# Nanobody substitutions against archaeal ribonuclease P protein component 2

Target, ribonuclease P protein component 2 from Archaea: MKNLLPSLRESNRYVAFELISNNKIDSKEVEKGLEKEILGFFGALELAKSSFKLINFKKDKGIIKVNRKYLSKLKAALTLTNNINNKKIMIKSLATSGILKKAKSRL

Starting nanobody (numbered sequentially, not by an antibody scheme): QVQLVESGGGLVQPGRSLRLSCAASGYTGTINRMAWYRQAPGKQRELVASIYSAGVTYYADSVKGRFTISRDNGKNTVYLQMNSLKPEDTAVYYCNVESNEYWGQGTQVTVSS

Structure prediction before any mutation:
């Protein structure tokens, strides 16, 4: 059996999250701000290695994909991200899963 | 199948400009990250510039102010405008889509008198 060895399938993790803010922030502005903050925290080479991808973002909720080795670093980056464009925000983690469909179910 | 088609390389004199492009076909959905890498003879491949879907960019220190990365999400195409080219920019330039997943075959850029 060549496909789907557990170690190969366990390479991705999906973090469902919610952005919480008292200020109105445009969704495209949030996407750009998150990319910027996460890039700054990881650095360009490490972020590339992480396979970071922001998916299904709308109405202040979304999912971020990273490989498993970078899950802890992603969670730290989300915790430390407290502003976008000088507006106070908080990122609340809703769920973490190795399966995209399961993470989507928690939005 | 995802296919990357690179173009725009060539031989130019120092101080001149080139514009590289790379079109990705066969990809379903929005490409998150598009990037340009380069590899000079005897050296390891290095990241030159990257751009994410919301427009956030990165540039290596050696190219800041001279190179500009951009993308057209409707065409799944990434561009590298290379101004004020130096002999040190001589390399094979590779398009990369979704980090380490998809690579082009490379296009040669040679900057020489």
């Amino acid at each position: 059996m060549k496909n789907l060895l557990p170690s190969l399938r366990e390479s991705n993790r999906y973090v469902a999250f919610e952005l919480i803010s008292n200020n109105k922030i445009d969704s495209k502005e949030v996407e750009k701000g998150l990319e910027k903050e996460i890039l700054g925290f990881f650095g360009a080479l490490e972020l590339a290695k992480s396979s970071f991808k922001l998916i299904n973002f709308k109405k202040d909720k979304g999912i971020i994909k990273v490989n498993r080795k970078y899950l802890s670093k992603l969670k730290a980056a989300l915790t430390l991200t407290n502003n976008i464009n000088n507006k106070k925000i908080m990122i609340k983690s809703l769920a973490t899963s190795g399966i995209l469909k399961k993470a989507k179910s928690r939005l | 199948q995802v296919q990357l088609v690179e173009s725009g390389g060539g031989l130019v004199q120092p101080g001149r400009s080139l514009r590289l492009s790379c079109a990705a076909s066969g990809y379903t959905g929005t490409i998150n990250r598009m990037a340009w890498y380069r590899q000079a003879p005897g050296k390891q491949r290095e990241l030159v510039a990257s751009i994410y879907s919301a427009g956030v960019t990165y540039y290596a220190d050696s190219v800041k102010g001279r190179f500009t990365i951009s993308r057209d999400n409707g065409k799944n195409t990434v561009y590298l405008q290379m101004n004020s080219l130096k002999p040190e920019d001589t390399a094979v330039y590779y398009c990369n889509v979704e980090s380490n997943e998809y690579w082009g075959q490379g296009t040669q850029v040679t900057v020489s008198s």

All structures and outcomes were computed rather than measured, with effects on binding inferred from predicted complexes and the scoring of their interfaces.

## The CDR loops and the target's helices

The first variant, Ser99Pro in CDR3, was a far poorer predicted binder than the starting design. Ser99 had rested against target Ala48 and hydrogen-bonded to its backbone, whereas the proline variant could not be placed reliably on the target. Proline has no hydroxyl and restricts the backbone, so it may have both removed that bond and distorted the loop.

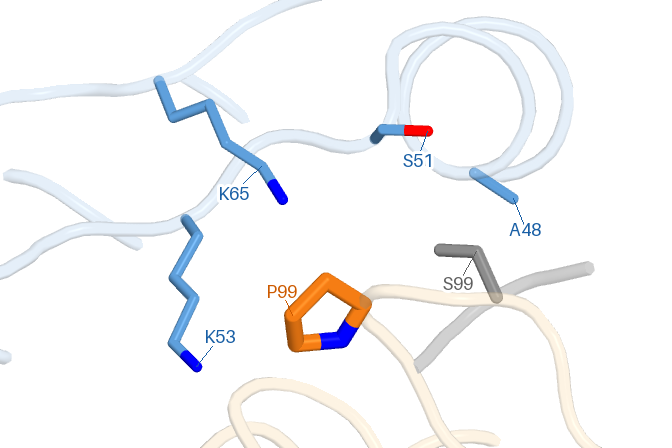
Ser99Pro overlaid on the earlier pose near target Ala48, Ser51 and Lys53, with the old side chain in gray, the new one in orange and target residues in blue. Only one of the repeated predictions is pictured each time, with dashes for its possible hydrogen bonds; some don't hold up in repeat predictions, and the text doesn't count them.

With Asn32Ala/Tyr52Lys/Tyr58Phe, the modelled interaction became much weaker. Asn32 in CDR1 had bonded to the backbone of target Phe52 and leaned on target Lys53. In CDR2, Tyr52 had lain against target Glu35, Leu47 and Phe52, and Tyr58 against target Ala44. No dependable complex emerged. Losing an aromatic ring from a partly hydrophobic surface was a plausible cause, but the three effects could not be separated.

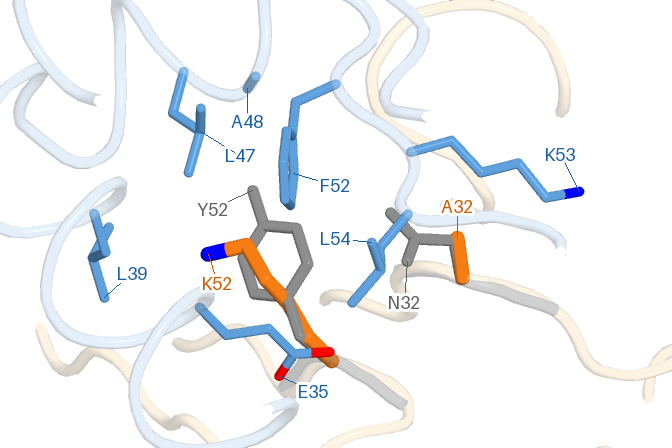
Tyr52Lys and Asn32Ala superimposed on the earlier pose, with target Glu35, Leu47, Phe52 and Lys53.

Ser53Asp, in CDR2, was far inferior by the score, leaving the starting design as the current lead. The serine had hydrogen-bonded to target Glu35, and with aspartate the binding mode became uncertain. The substitution probably exchanged a hydrogen-bond donor for a negative charge that repelled the glutamate.

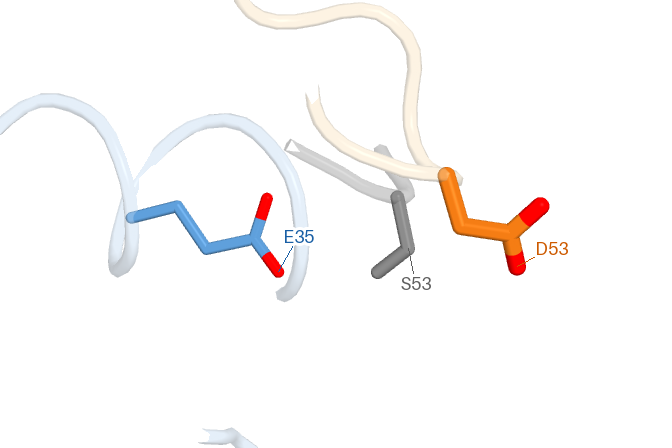
Ser53Asp beside target Glu35.

## CDR3 and target residues 48 to 53

Asn100Leu, in CDR3, gave a better predicted binder and became the current lead. Asn100 had made no consistent contact, and leucine only grazed target Ala48 and Lys49. Nearby, however, binder Ser99 gained a hydrogen bond and close contact with target Ser51, while binder Glu98 lost its salt bridge to target Lys53. Leucine may therefore have helped more by positioning the loop than by burying its own side chain.

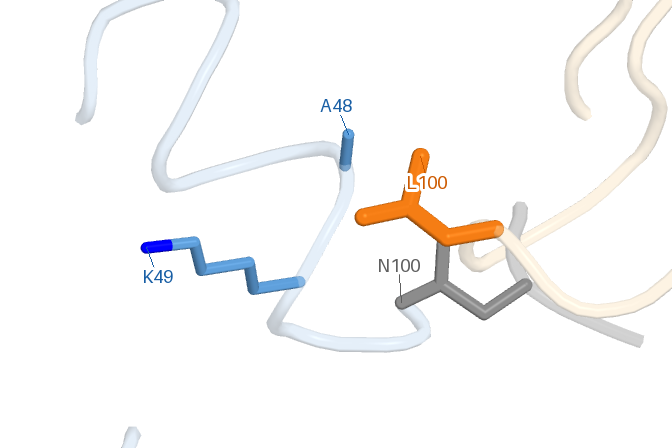
Asn100Leu next to target Ala48 and Lys49.

Adding Asn32Glu/Ser99Met weakened the modelled interaction greatly. Binder Asn32 had bonded to the backbone of target Phe52, and Ser99 to target Ser51 and the backbone of Ala48 and Lys49. The variant had no trustworthy placement. Methionine is longer than serine and cannot reproduce its hydroxyl bonds, although the new charge at position 32 could also have contributed.

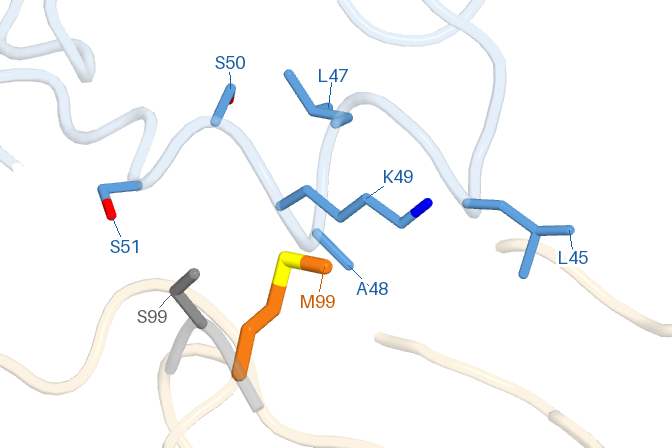
Ser99Met overlaid on the earlier pose, near target Ala48, Lys49 and Ser51.

By the score, Glu98Asp was far inferior to the current lead. Both acids made only marginal contact with target Lys53, so direct contacts explained little. The neighboring binder Ser99, though, lost its bond to the target Ala48 backbone, along with its bond and packing at target Ser51. This suggested that shortening one side chain had altered how CDR3 sat.

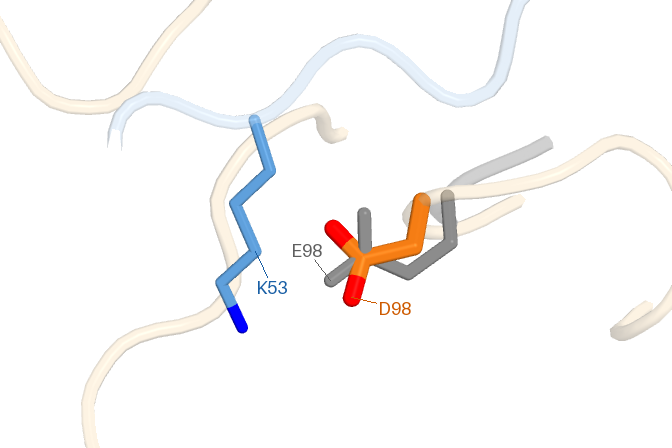
Glu98Asp and target Lys53.

Ser99Glu produced a much poorer predicted binder, with no reliable docked arrangement. Although target Lys49 was close by, serine had bonded to its backbone rather than its charged tip. Glutamate was probably too long for this spot, and its carboxylate could not stand in for a hydroxyl as a hydrogen-bond donor.

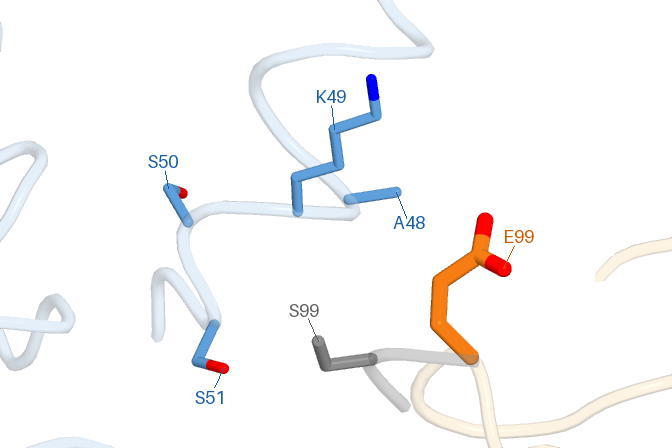
Ser99Glu alongside target Ala48, Lys49, Ser50 and Ser51.

After Leu100Gly, the modelled interaction was far weaker, so leucine stayed. The light contact with target Ala48 and Lys49 disappeared, and binder Ser99 left target Ser51 to settle against Ala48 again. This reversal supported the idea that residue 100 influenced its neighbor's position, with flexible glycine perhaps loosening the loop.

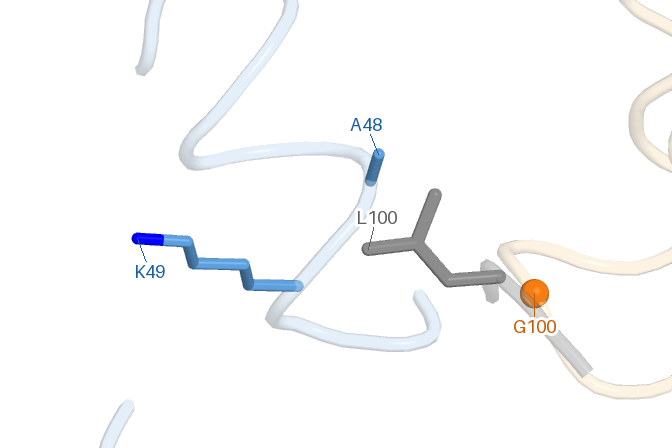
Leu100Gly near target Ala48 and Lys49.

## CDR1 and CDR2 at target Glu35 and Lys53

Asn32Thr/Val56Ser was superior by the score, and both substitutions joined Leu100 in the current lead. Thr32 gave up asparagine's bond to the target Phe52 backbone, but sat against target Phe52 and Lys53 and hydrogen-bonded to the lysine. Val56 had lain across target Lys32, Glu35 and Lys36, whereas Ser56 concentrated on Glu35, bonding through both hydroxyl and backbone.

Binder Gly55 added another backbone bond to that glutamate, and Glu98 regained its salt bridge with target Lys53. In exchange, binder Ser53 lost its side-chain bond to target Glu35, and Ser99 its bonds to target Ala48 and Ser51. Surrounding a carboxylate with donors is chemically favorable, but neither substitution was tested alone.

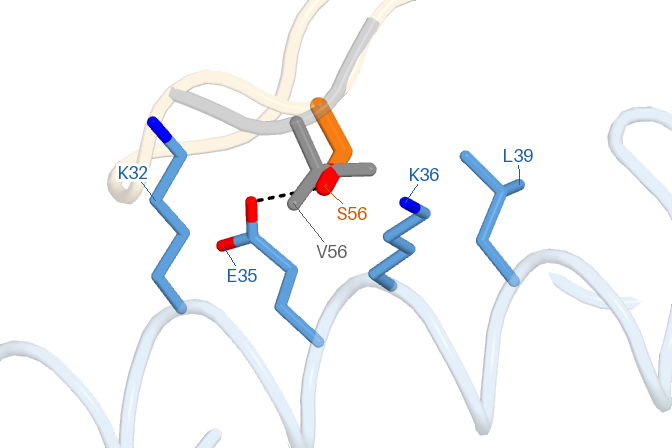
Val56Ser with target Lys32, Glu35, Lys36 and Leu39.

Thr30Ile/Ser53Arg/Ala54Phe strengthened the modelled interaction, and all three were carried forward. Binder residue 30 kept its backbone bond to target Lys53, as did residues 53 and 54 to target Glu35. The visible difference was at position 54: alanine had contacted target Lys32 and Glu35, while phenylalanine also reached Glu31 and Leu54. A ring covering the leucine and the nonpolar stems of the charged residues could explain the gain, though its share was not isolated.

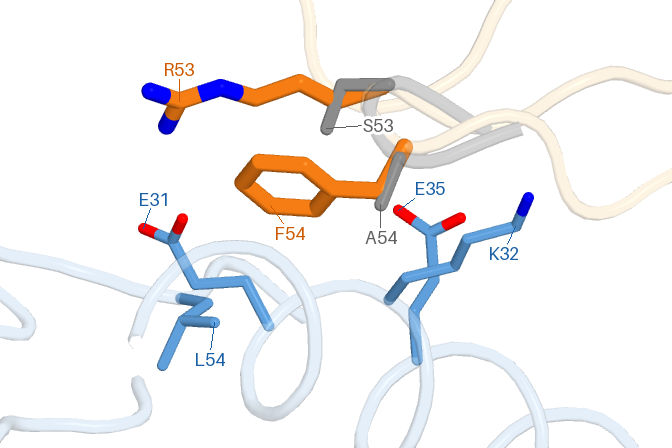
Ala54Phe and Ser53Arg facing target Glu31, Lys32, Glu35 and Leu54.

The Phe54Ala/Tyr58Ser variant was a far poorer predicted binder than this new lead. It removed two CDR2 rings, one spanning target Glu31, Lys32, Glu35 and Leu54 and the other resting on target Ala44, and its position on the target was unresolved. The small replacements presumably covered too little surface at one or both sites.

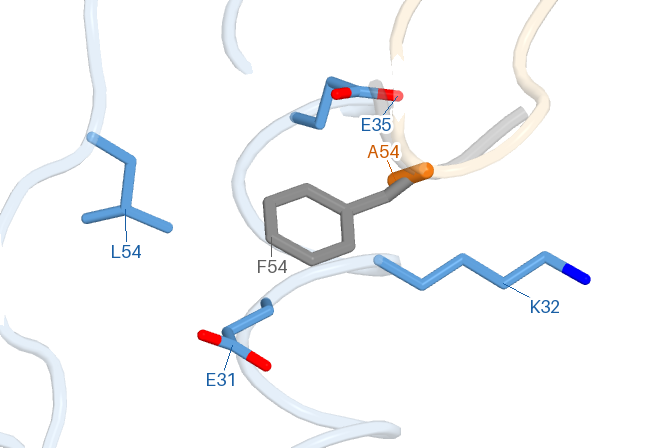
Phe54Ala placed on the earlier pose, with target Glu31, Lys32, Glu35 and Leu54.

Phe54Gln/Ser99Thr came out far inferior by the score and yielded no convincing complex. Flexible, polar glutamine seemed a poor substitute for the broad face of phenylalanine. Ser99 by now only brushed target Ala48, Lys49 and Ser51, but an effect of threonine's extra methyl group could not be excluded.

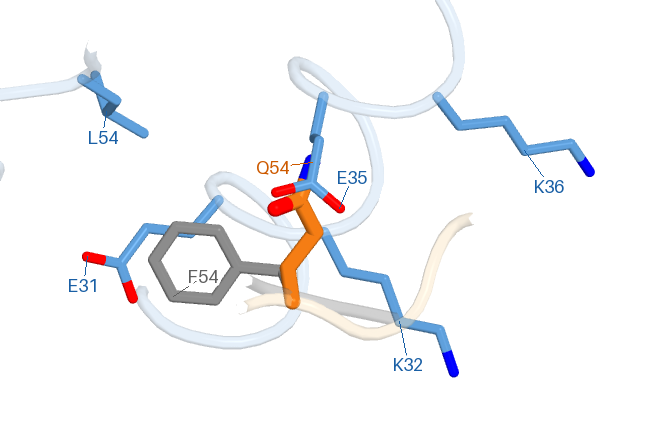
Phe54Gln superimposed on the earlier pose, near target Glu31, Lys32, Glu35 and Leu54.

## Binder position 52 and the surrounding loops

With Arg33Thr/Tyr52Arg, the modelled interaction weakened sharply. In CDR1, Thr33 did not maintain arginine's contact with target Ala48. Tyr52 had nestled among target Glu35, Leu39, Leu47 and Phe52; Arg52 kept packing only with Glu35 and Leu47, while forming a salt bridge to Glu35 and a bond to the Phe52 backbone.

The nanobody also shifted. Its Arg53 paired with target Glu31 and its Tyr27 bonded to target Lys53, but Thr32 lost its packing with target Phe52 and its bond to Lys53, and framework Leu47 left target Leu45. The new polar links apparently did not compensate for the lost nonpolar fit.

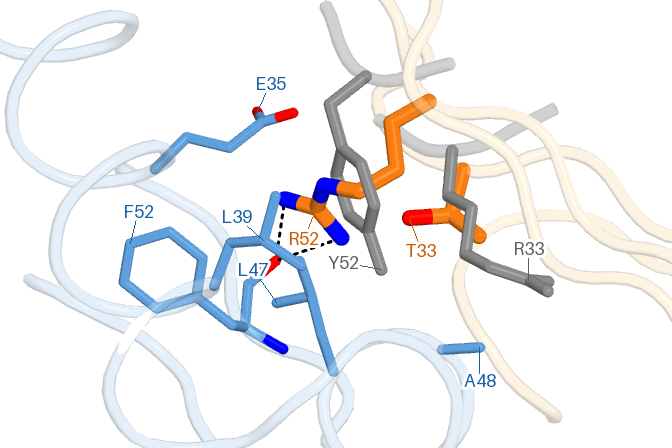
Tyr52Arg and Arg33Thr with target Glu35, Leu39, Leu47, Ala48 and Phe52.

Tyr52His alone made a much poorer predicted binder, for which no binding mode could be assigned with confidence. Histidine is aromatic, but smaller and more polar than tyrosine. It probably failed to cover the hydrophobic patch formed by target Leu39, Leu47 and Phe52.

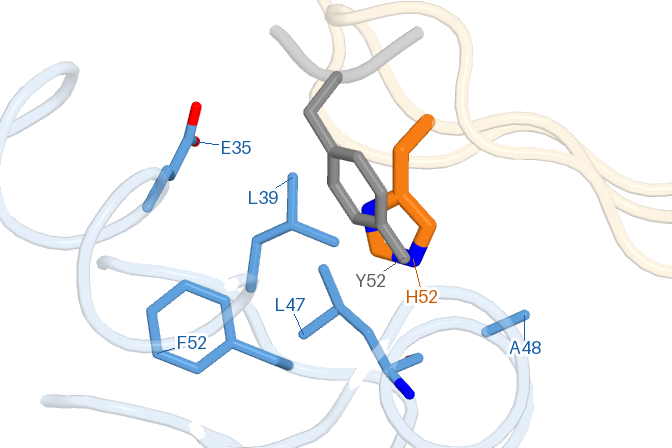
Tyr52His among target Glu35, Leu39, Leu47 and Phe52.

Thr32Asn/Arg53Ser/Leu100Asp was far inferior to the current lead by the score. It restored two starting residues, removing the threonine that engaged target Phe52 and Lys53, and put a charge where leucine had skimmed target Ala48 and Lys49. Without a reliable structure, the contacts could not show which substitution mattered most.

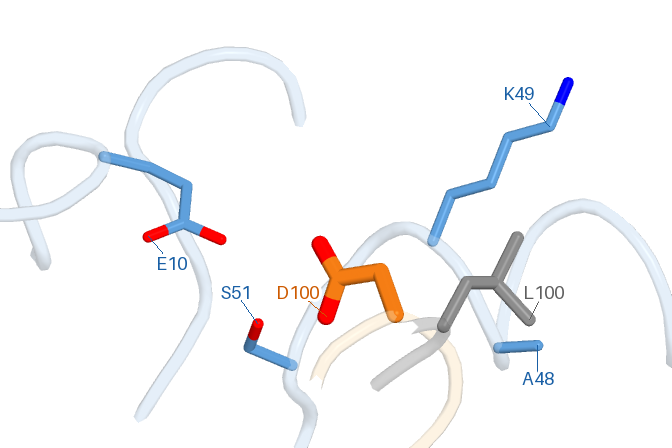
Leu100Asp overlaid on the earlier pose, near target Glu10, Ala48, Lys49 and Ser51.

Tyr52Trp left the modelled interaction about as strong as before, and tyrosine was retained. Tryptophan still contacted target Glu35, Leu47 and Phe52, trading Leu39 for Ala48. Elsewhere, binder Thr32 lost its packing with target Phe52, and Glu98 its salt bridge to target Lys53. The site thus appeared to accept another large aromatic residue without rewarding the extra bulk.

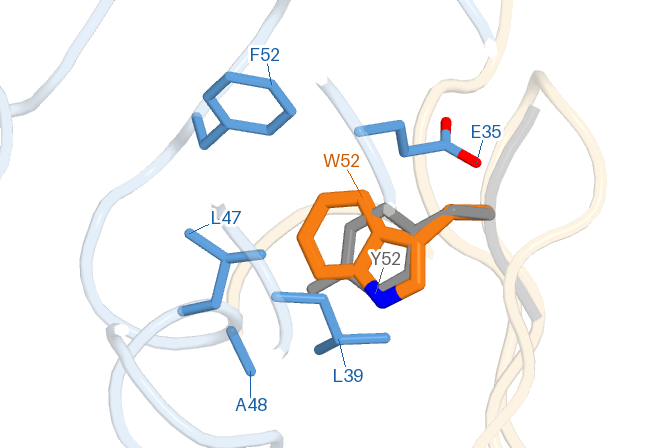
Tyr52Trp beside target Glu35, Leu39, Leu47, Ala48 and Phe52.

Thr32Ile/Arg33Val/Tyr58Arg resulted in a far poorer predicted binder that could not be positioned with any certainty. Isoleucine lacked the hydroxyl that had bonded to target Lys53, valine had less reach toward target Ala48, and arginine replaced the ring on target Ala44 with a charged chain. Any of these could have contributed.

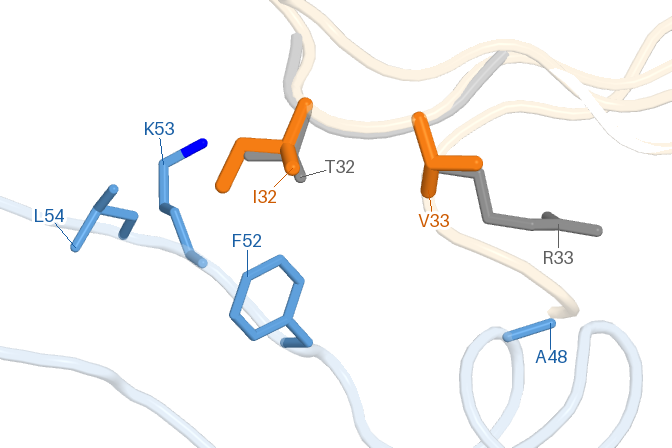
Thr32Ile and Arg33Val placed on the earlier pose, with target Ala48, Phe52, Lys53 and Leu54.

For Tyr52Gly/Phe54Ala, the modelled interaction was much weaker, and no credible complex was obtained. The two rings had both contacted target Glu35 and between them covered target Leu39, Leu47, Phe52 and Leu54. Glycine and alanine probably left most of that nonpolar surface bare.

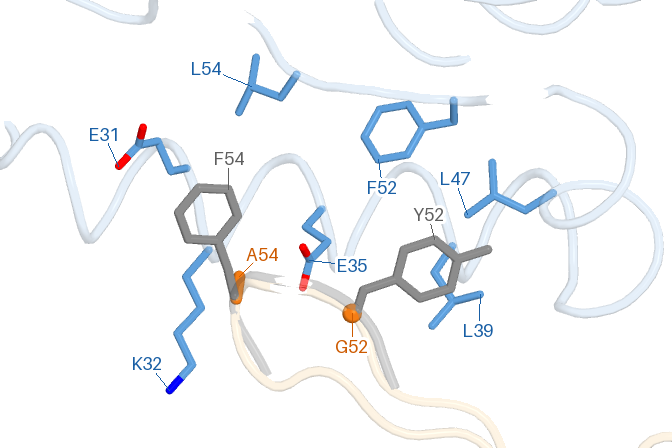
Tyr52Gly and Phe54Ala superimposed on the earlier pose, with target Glu35, Leu39, Leu47, Phe52 and Leu54.

Tyr27Trp/Ser99Val/Leu100Arg was roughly level with the current lead by the score and was not adopted. In CDR1, Trp27 grazed target Lys53 as tyrosine had. Val99 rested on target Ser51, while Arg100 made faint contact with target Leu4, Leu8 and Glu10 instead of Ala48 and Lys49.

The nanobody moved, so that its Arg33 and Tyr52 bonded to the target backbone at Ala48 and Leu47, respectively, and Arg53 formed a salt bridge with target Glu31. Binder Ile30 and Thr32 lost their bonds to target Lys53, and Thr32 also left target Phe52. Gains and losses seemed to cancel.

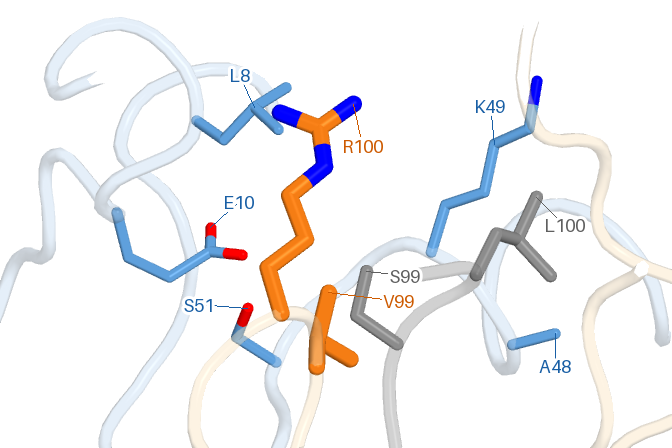
Ser99Val and Leu100Arg with target Leu8, Glu10, Ala48, Lys49 and Ser51.

## The whole interface

The best design overall carried Thr30Ile/Asn32Thr/Ser53Arg/Ala54Phe/Val56Ser/Asn100Leu. It was a far better predicted binder than the starting nanobody, and its interface was modelled with confidence.

Final sequence: QVQLVESGGGLVQPGRSLRLSCAASGYTGIITRMAWYRQAPGKQRELVASIYRFGSTYYADSVKGRFTISRDNGKNTVYLQMNSLKPEDTAVYYCNVESLEYWGQGTQVTVSS

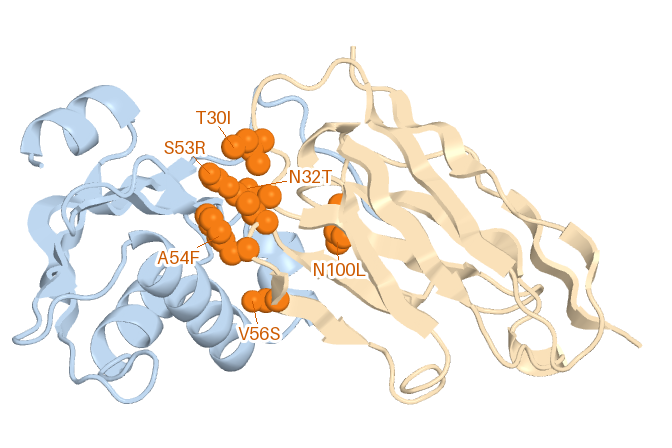
The final complex, with the target in pale blue, the binder in pale orange and side chains that differ from the start as orange spheres.

The predictions favored a CDR2 that combined aromatic packing with hydrogen bonds around target Glu35. That meant tyrosine or tryptophan at binder position 52 against target Leu47 and Phe52, and backbone donors from positions 53 to 56. Phenylalanine at 54 and serine at 56 fitted this pattern, though each arrived with other substitutions. Binder Tyr58 and framework Leu47 extended the packing to target Ala44 and Leu45.

In CDR1, the favored design offered a small hydroxyl residue, Thr32, to target Lys53 and a long one, Arg33, to target Ala48. In CDR3, it kept serine at 99 and leucine at 100, flanked by Glu98 and Glu101 in salt bridges with target Lys53 and Arg9.

The predictions most clearly disfavored histidine at binder position 52, aspartate at 53 or 98, proline or glutamate at 99, and glycine at 100. Combinations that removed the rings at 52, 54 or 58 also fared poorly, even in the case where new salt bridges formed.